Student: An exposed phenylalanine sits beside a long, charged helix on our target, a bacterial polymerase beta nucleotidyltransferase domain-containing protein.

Target: MNEPDLKRLADYLSKYPVIMAYLFGSEAKSKAGPLSDVDIAVFIDKGIDKSGRFDLRLRLSNELSSIMGRRVDLVILNDTPVQLSFEIIKGGELVLCRGQSTKVDVETEILSKYLDRRYYDKRHAELALERIAARGLQSP

Starting minibinder: MDDEEEEEFEEIFEFLFQRVAEIAESSDDEKVVRRRARKISKLLGLAFLLFLEFLKEQIKKEEEEEQ

Structure prediction before any mutation:
Amino acid sequence: MNEPDLKRLADYLSKYPVIMAYLFGSEAKSKAGPLSDVDIAVFIDKGIDKSGRFDLRLRLSNELSSIMGRRVDLVILNDTPVQLSFEIIKGGELVLCRGQSTKVDVETEILSKYLDRRYYDKRHAELALERIAARGLQSP
Amino acid sequence: MDDEEEEEFEEIFEFLFQRVAEIAESSDDEKVVRRRARKISKLLGLAFLLFLEFLKEQIKKEEEEEQ
Repeated sequence: MNEPDLKRLADYLSKYPVIMAYLFGSEAKSKAGPLSDVDIAVFIDKGIDKSGRFDLRLRLSNELSSIMGRRVDLVILNDTPVQLSFEIIKGGELVLCRGQSTKVDVETEILSKYLDRRYYDKRHAELALERIAARGLQSP
Repeated sequence: MDDEEEEEFEEIFEFLFQRVAEIAESSDDEKVVRRRARKISKLLGLAFLLFLEFLKEQIKKEEEEEQ
């Protein structure tokens, strides 16, 4: 994405309670074609509840699509599954950030949840395999 | 060998070390900086434990393949 478009994106998002925004997907890799969606992730101020974040997702997606002249897929980091959230902060381009202090807190919390989820999934898979082996001797 | 998983651990540690570099500049409040440093240290510990479990699994797989 070129600098004028990045500036328009950041300027627009600055009018809303958006704390951080990332450009991700094909646009972040500079591999986007003219028909590619623009993938944007935003972290909304925690003072806005989940219903308000859902409404913002719809409004921002529609208005940004009009501004950019392309379809914009907008993801709310506050509500996103942790696997995708970590991929976004690891590989995405930060295009708006309202403070280094908030960035550190948000990104470390996402990583914390990612590592906890990885441990839980591994442990859960091991327990499920143990239960399947035990069931091989008894049917429901 | 699970090369994709090993590569992911490298990315996790690089991400964590980049966050360490950012901590001192993250706030003028020493209590906030210390809180963040403790959190990063805990995450480094967790990431390392997960990495050790990964290594143990690789060693076990290699032993089973030799039989």

How do they meet?

Tutor: The binder's first helix covers that residue, target Phe86, and nearby Leu111; its second follows the target helix past Leu115 and Tyr119. Every structure and outcome here is computed, not measured.

Student: The first round edits the binder with Ala21Gln. What happens?

Tutor: It scores level with the start, so alanine stays. Neither side chain at this first-helix position steadily touches the target.

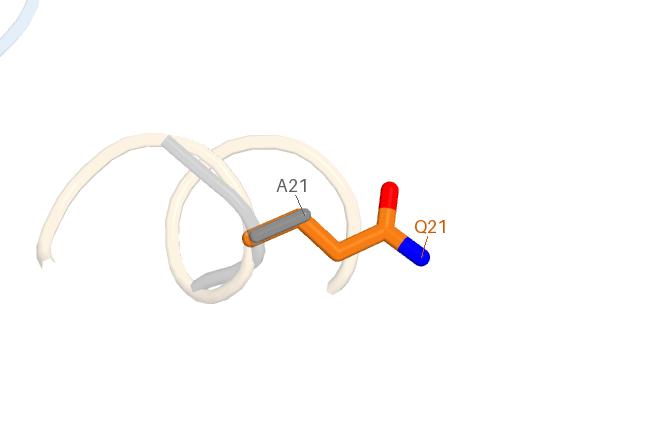
Ala21Gln, old side chain gray and new orange, with no target residue (otherwise blue) near enough to draw. Only one of the repeated predictions is pictured each time, with dashes for its possible hydrogen bonds; some don't hold up in repeat predictions, and the text doesn't count them.

Student: And Phe15Arg/Arg36Thr?

Tutor: Far below the start, with no reliable placement. Binder Phe15 lay against target Phe86, Ile89, Lys90, Glu107 and Leu111, while binder Arg36 bonded to target Ser101 and Asp105. Burying a charge could hurt, as could losing those bonds.

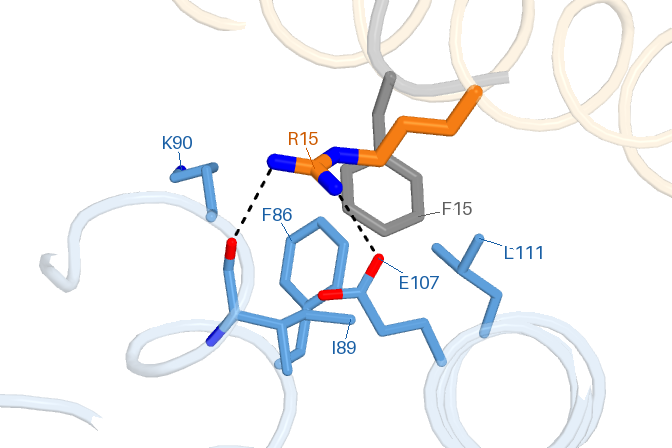
Phe15Arg among target Phe86, Ile89 and Leu111.

Student: What about Arg19Asp/Arg36Leu/Lys39Gln?

Tutor: It roughly ties the start and is dropped. Salt bridges to target Glu107, Asp105 and Glu109 give way to packing around Val104 and a hydrogen bond to Thr108, which may compensate.

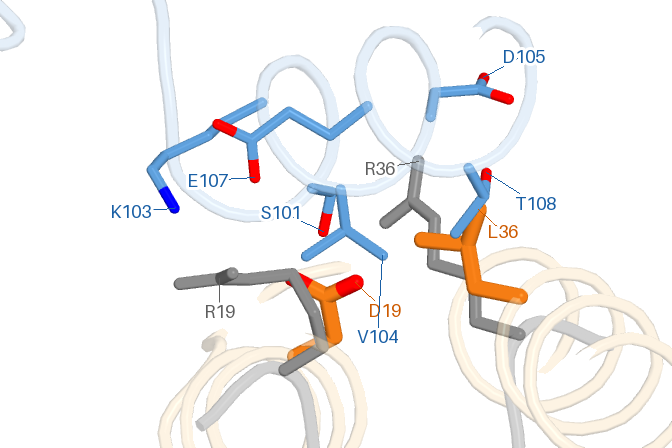
Arg36Leu and Arg19Asp near target Val104, Asp105 and Glu107.

Student: Glu8Ser/Phe9Asp/Leu46Ile?

Tutor: That scores below the start, and its pose is uncertain. Binder Glu8 bonded to target Tyr114 and Arg118, Phe9 leaned on that arginine, and Leu46 met target Leu115. Disturbing any of these could be responsible.

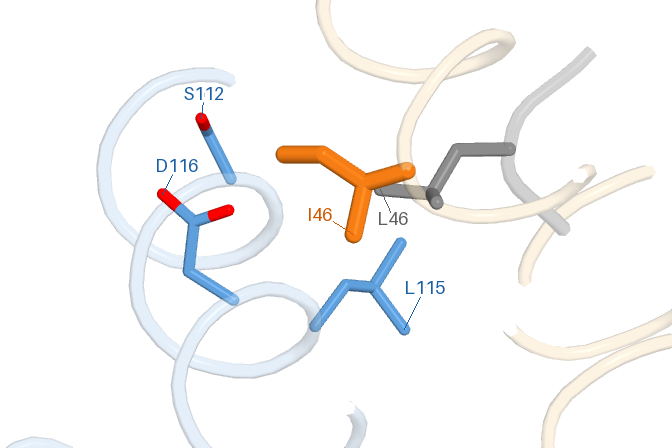
Leu46Ile beside target Ser112, Leu115 and Asp116.

Student: How does Phe15Met fare?

Tutor: It scores above the start, becoming the best design so far. Methionine keeps target Phe86, Ile89, Lys90 and Leu111 covered but leaves Glu107. A flexible hydrophobic chain may fit this patch more comfortably than a rigid ring.

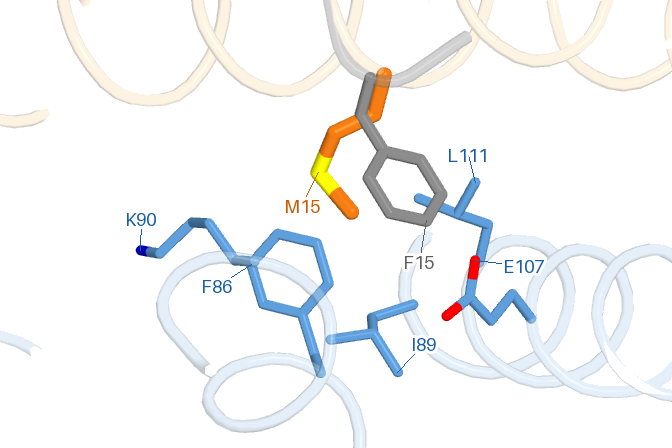
Phe15Met with target Phe86, Ile89, Lys90 and Leu111.

Student: From there, Phe9Tyr/Glu11Asp/Met15Tyr?

Tutor: Far below the best design so far, without a dependable pose. Tyrosine may crowd methionine's patch or bury a hydroxyl there. However, the other edits alter the partners of target Arg118 and Lys90, so the cause is unresolved.

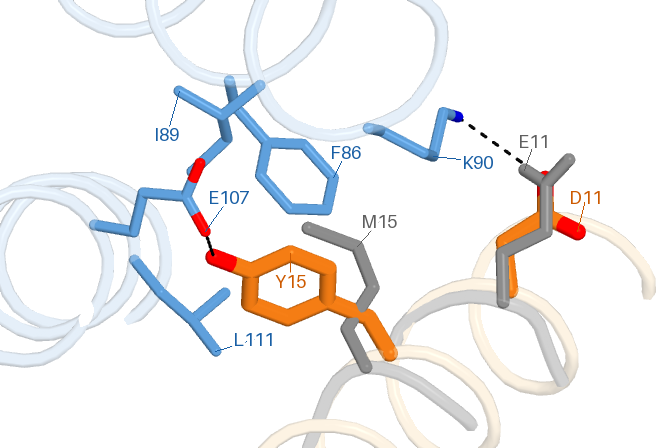
Met15Tyr and Glu11Asp near target Phe86, Lys90 and Leu111.

Student: Lys39Arg, on the second helix?

Tutor: The score hardly moves, and lysine stays. Both side chains touch target Thr108 and pair with Glu109, so arginine appears to do the same job.

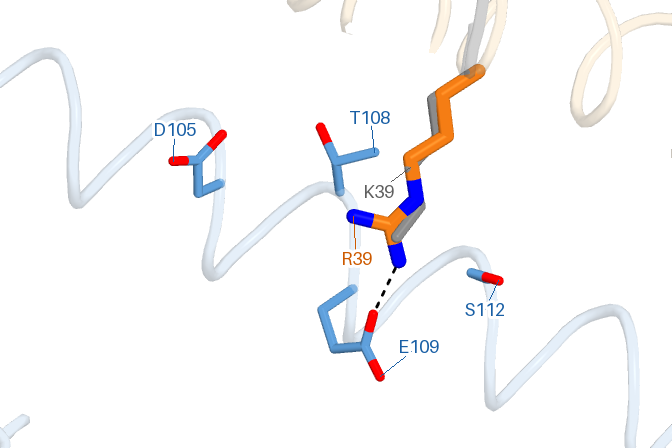
Lys39Arg beside target Thr108 and Glu109.

Student: Further along that helix, Leu46Phe?

Tutor: This scores above the best design so far and is kept. Leucine reached target Leu115 and Tyr119; phenylalanine also reaches Asp116. The broader ring probably covers this partly hydrophobic surface more fully.

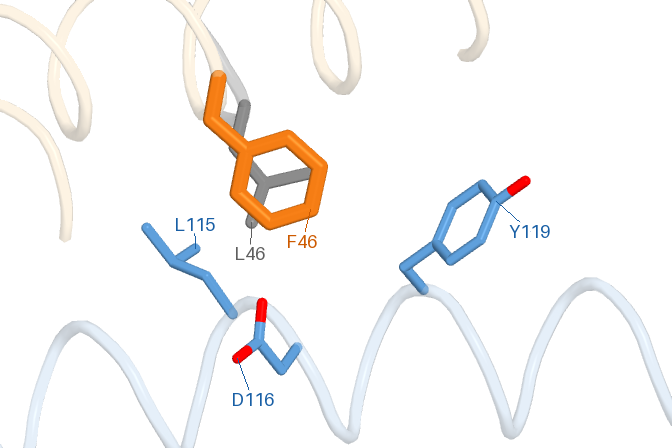
Leu46Phe with target Leu115, Asp116 and Tyr119.

Student: What does Glu11Asp do alone?

Tutor: It scores about even and is not adopted. The shorter acid still rests against target Lys90 but loses the salt bridge, suggesting that this pairing contributes little.

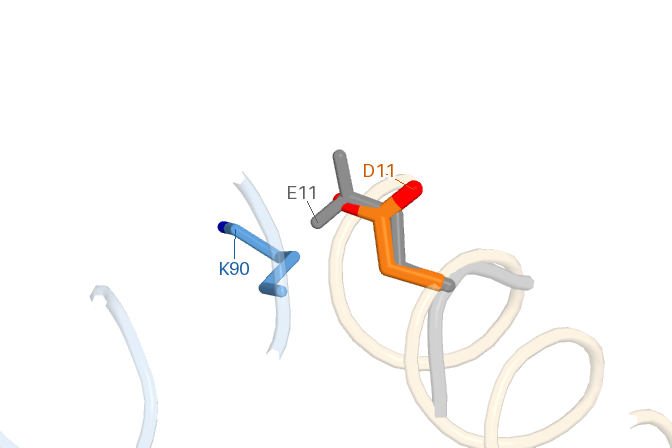
Glu11Asp beside target Lys90.

Student: Glu14Gln/Arg19Leu?

Tutor: The pair scores above the best design so far and carries forward. Binder Arg19 paired with target Glu107 but sat near positive Lys103. Leucine lies against target Glu107 and Thr108 without that repulsion, which may help. Binder position 14 makes no steady contact either way, though its edit could still contribute.

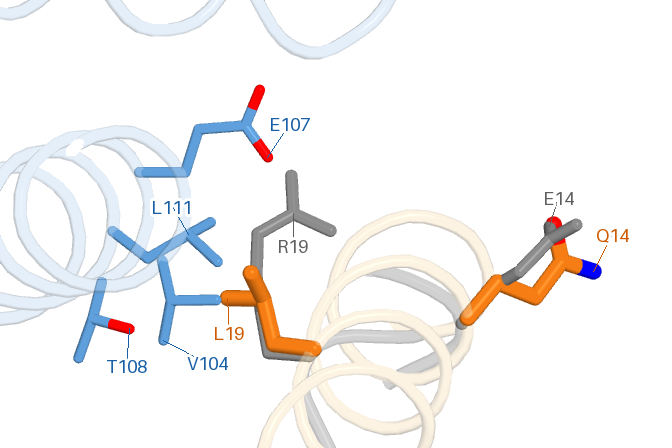
Arg19Leu and Glu14Gln, with target Val104, Glu107 and Thr108.

Student: How about Glu22Tyr/Ser26Gln/Ile40His?

Tutor: It falls far below the best design so far, with no trustworthy placement. Binder Glu22 paired with target Lys103, loop residue Ser26 touched target Val104, and binder Ile40 grazed target Val104 and Thr108. Lost charge pairing or crowding could explain it.

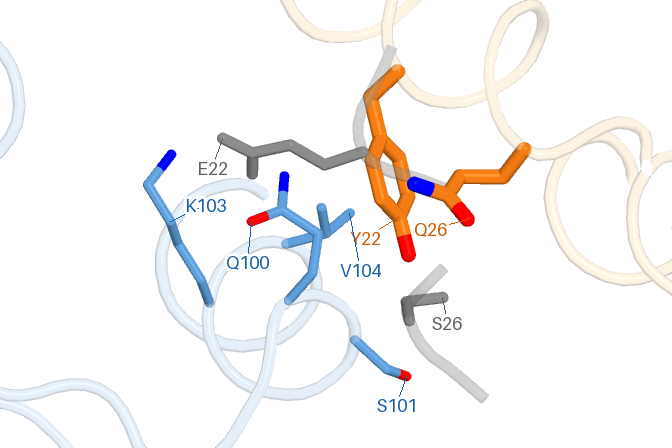
Glu22Tyr and Ser26Gln near target Lys103 and Val104.

Student: Glu11Asp/Ala37Leu/Glu57Asp?

Tutor: This round scores above the best design so far, and all three are kept. Their own contacts don't explain why: Asp11 loses the bridge to target Lys90, Leu37 has no steady partner, and Asp57 still pairs with target Lys122 near Glu126. Elsewhere, binder Leu19 and Ile23 gain target Val104, and binder Asp28 replaces Arg36 in hydrogen bonding to target Ser101, suggesting a small repositioning.

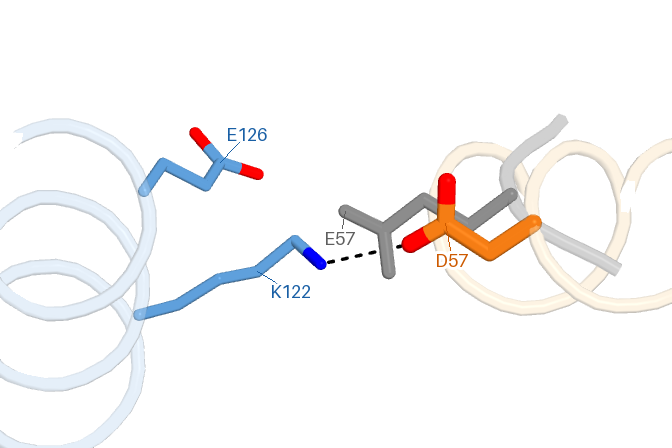
Glu57Asp with target Lys122 and Glu126.

Student: Leu43Tyr?

Tutor: Far below the best design so far. Leucine touched target Ser112; tyrosine also reaches Leu115 and Asp116, but hydrogen bonds to target Gln100 and Ser101 disappear. The ring may wedge the second helix outward, so extra contacts needn't mean a better fit.

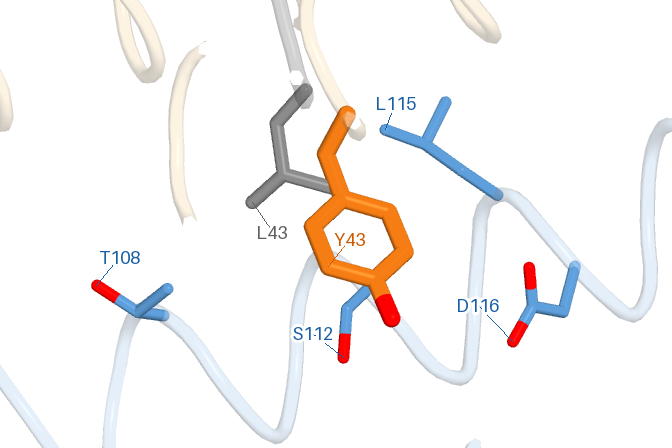
Leu43Tyr among target Ser112, Leu115 and Asp116.

Student: And Asp11Ser/Leu19Val?

Tutor: It scores below the best design so far. Serine still meets target Lys90, but valine only brushes Val104 and Glu107, where leucine sat snugly. Shorter reach is a plausible cause, though losing the acid may also matter.

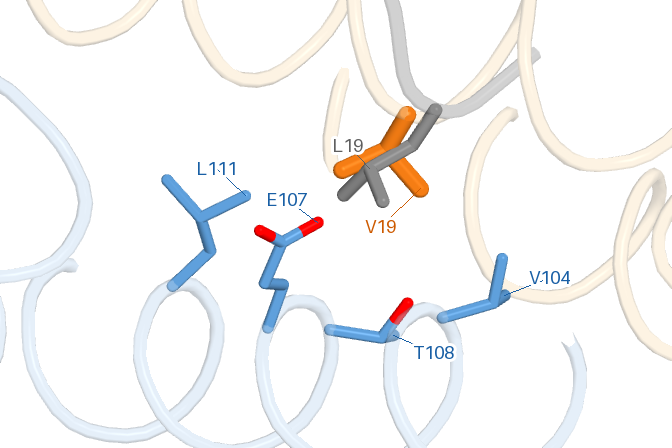
Leu19Val near target Val104, Glu107 and Thr108.

Student: What happens with Glu22Gln?

Tutor: No real change in score, so glutamate remains. Glutamine keeps the hydrogen bond to target Gln100 and swaps the Lys103 salt bridge for a hydrogen bond. A neutral polar partner seems sufficient.

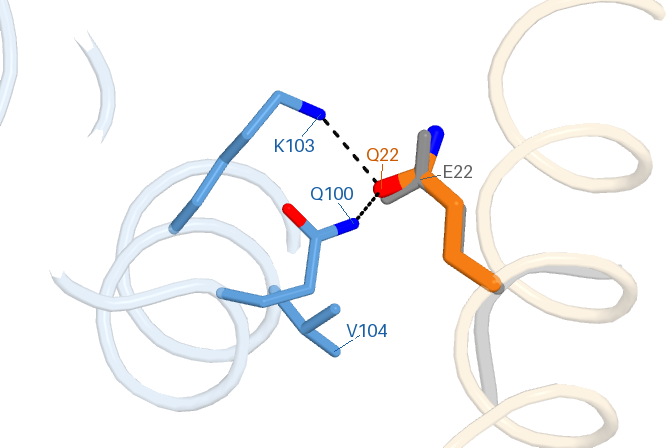
Glu22Gln beside target Gln100 and Lys103.

Student: Glu6Phe?

Tutor: It scores on a par with the best design so far and is left out. Early in the first helix, neither residue holds a target contact.

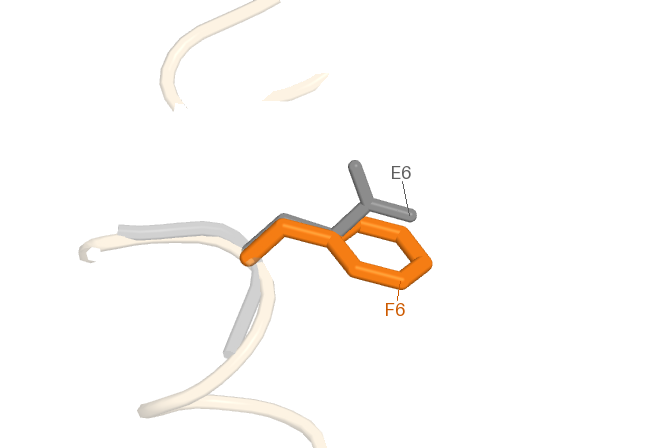
Glu6Phe, with no target residue close enough to show.

Student: Glu53Asp?

Tutor: Essentially a tie, so glutamate stays. It only skims target Lys122, whereas aspartate forms a salt bridge there but also approaches negative Glu126. Attraction and repulsion may cancel.

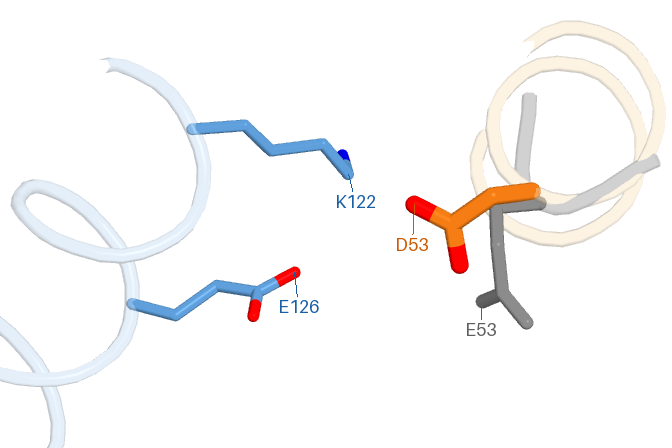
Glu53Asp near target Lys122 and Glu126.

Student: Which design comes out best overall?

Tutor: The one carrying Glu11Asp/Glu14Gln/Phe15Met/Arg19Leu/Ala37Leu/Leu46Phe/Glu57Asp. It scores far above the start, with a confidently predicted interface.

Its sequence: MDDEEEEEFEDIFQMLFQLVAEIAESSDDEKVVRRRLRKISKLLGFAFLLFLEFLKDQIKKEEEEEQ

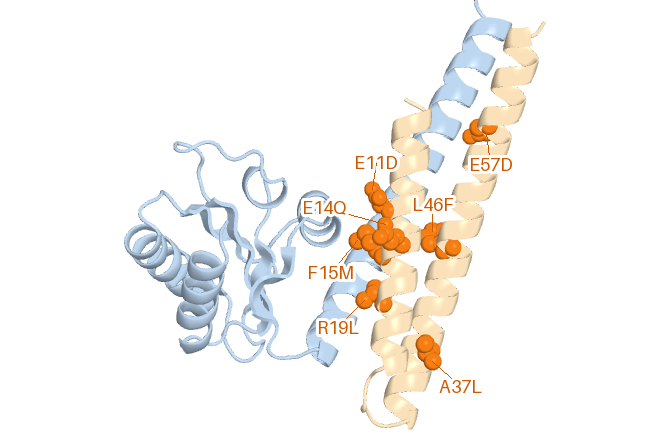
The final complex, target pale blue and binder pale orange, with edited side chains as orange spheres.

Student: So what does this target want?

Tutor: The predictions favor well-fitted hydrophobic side chains along both binder helices. Single edits support methionine at 15, against target Phe86, Ile89 and Leu111, and phenylalanine at 46, against target Leu115 and Tyr119. Binder Ile12 and Leu50 extend that surface. Leucine at 19, over target Val104, also looks favorable, though it appears only in combined edits.

Around this core, the modelled interface has binder Glu5 and Glu8 facing target Arg118, an acid at 57 facing Lys122, bases at 36 and 39 facing Asp105 and Glu109, and a polar residue at 22 facing Lys103. Several such salt bridges seem replaceable. The predictions argue against tyrosine at 43 and, less certainly, against arginine or tyrosine at 15 and valine at 19.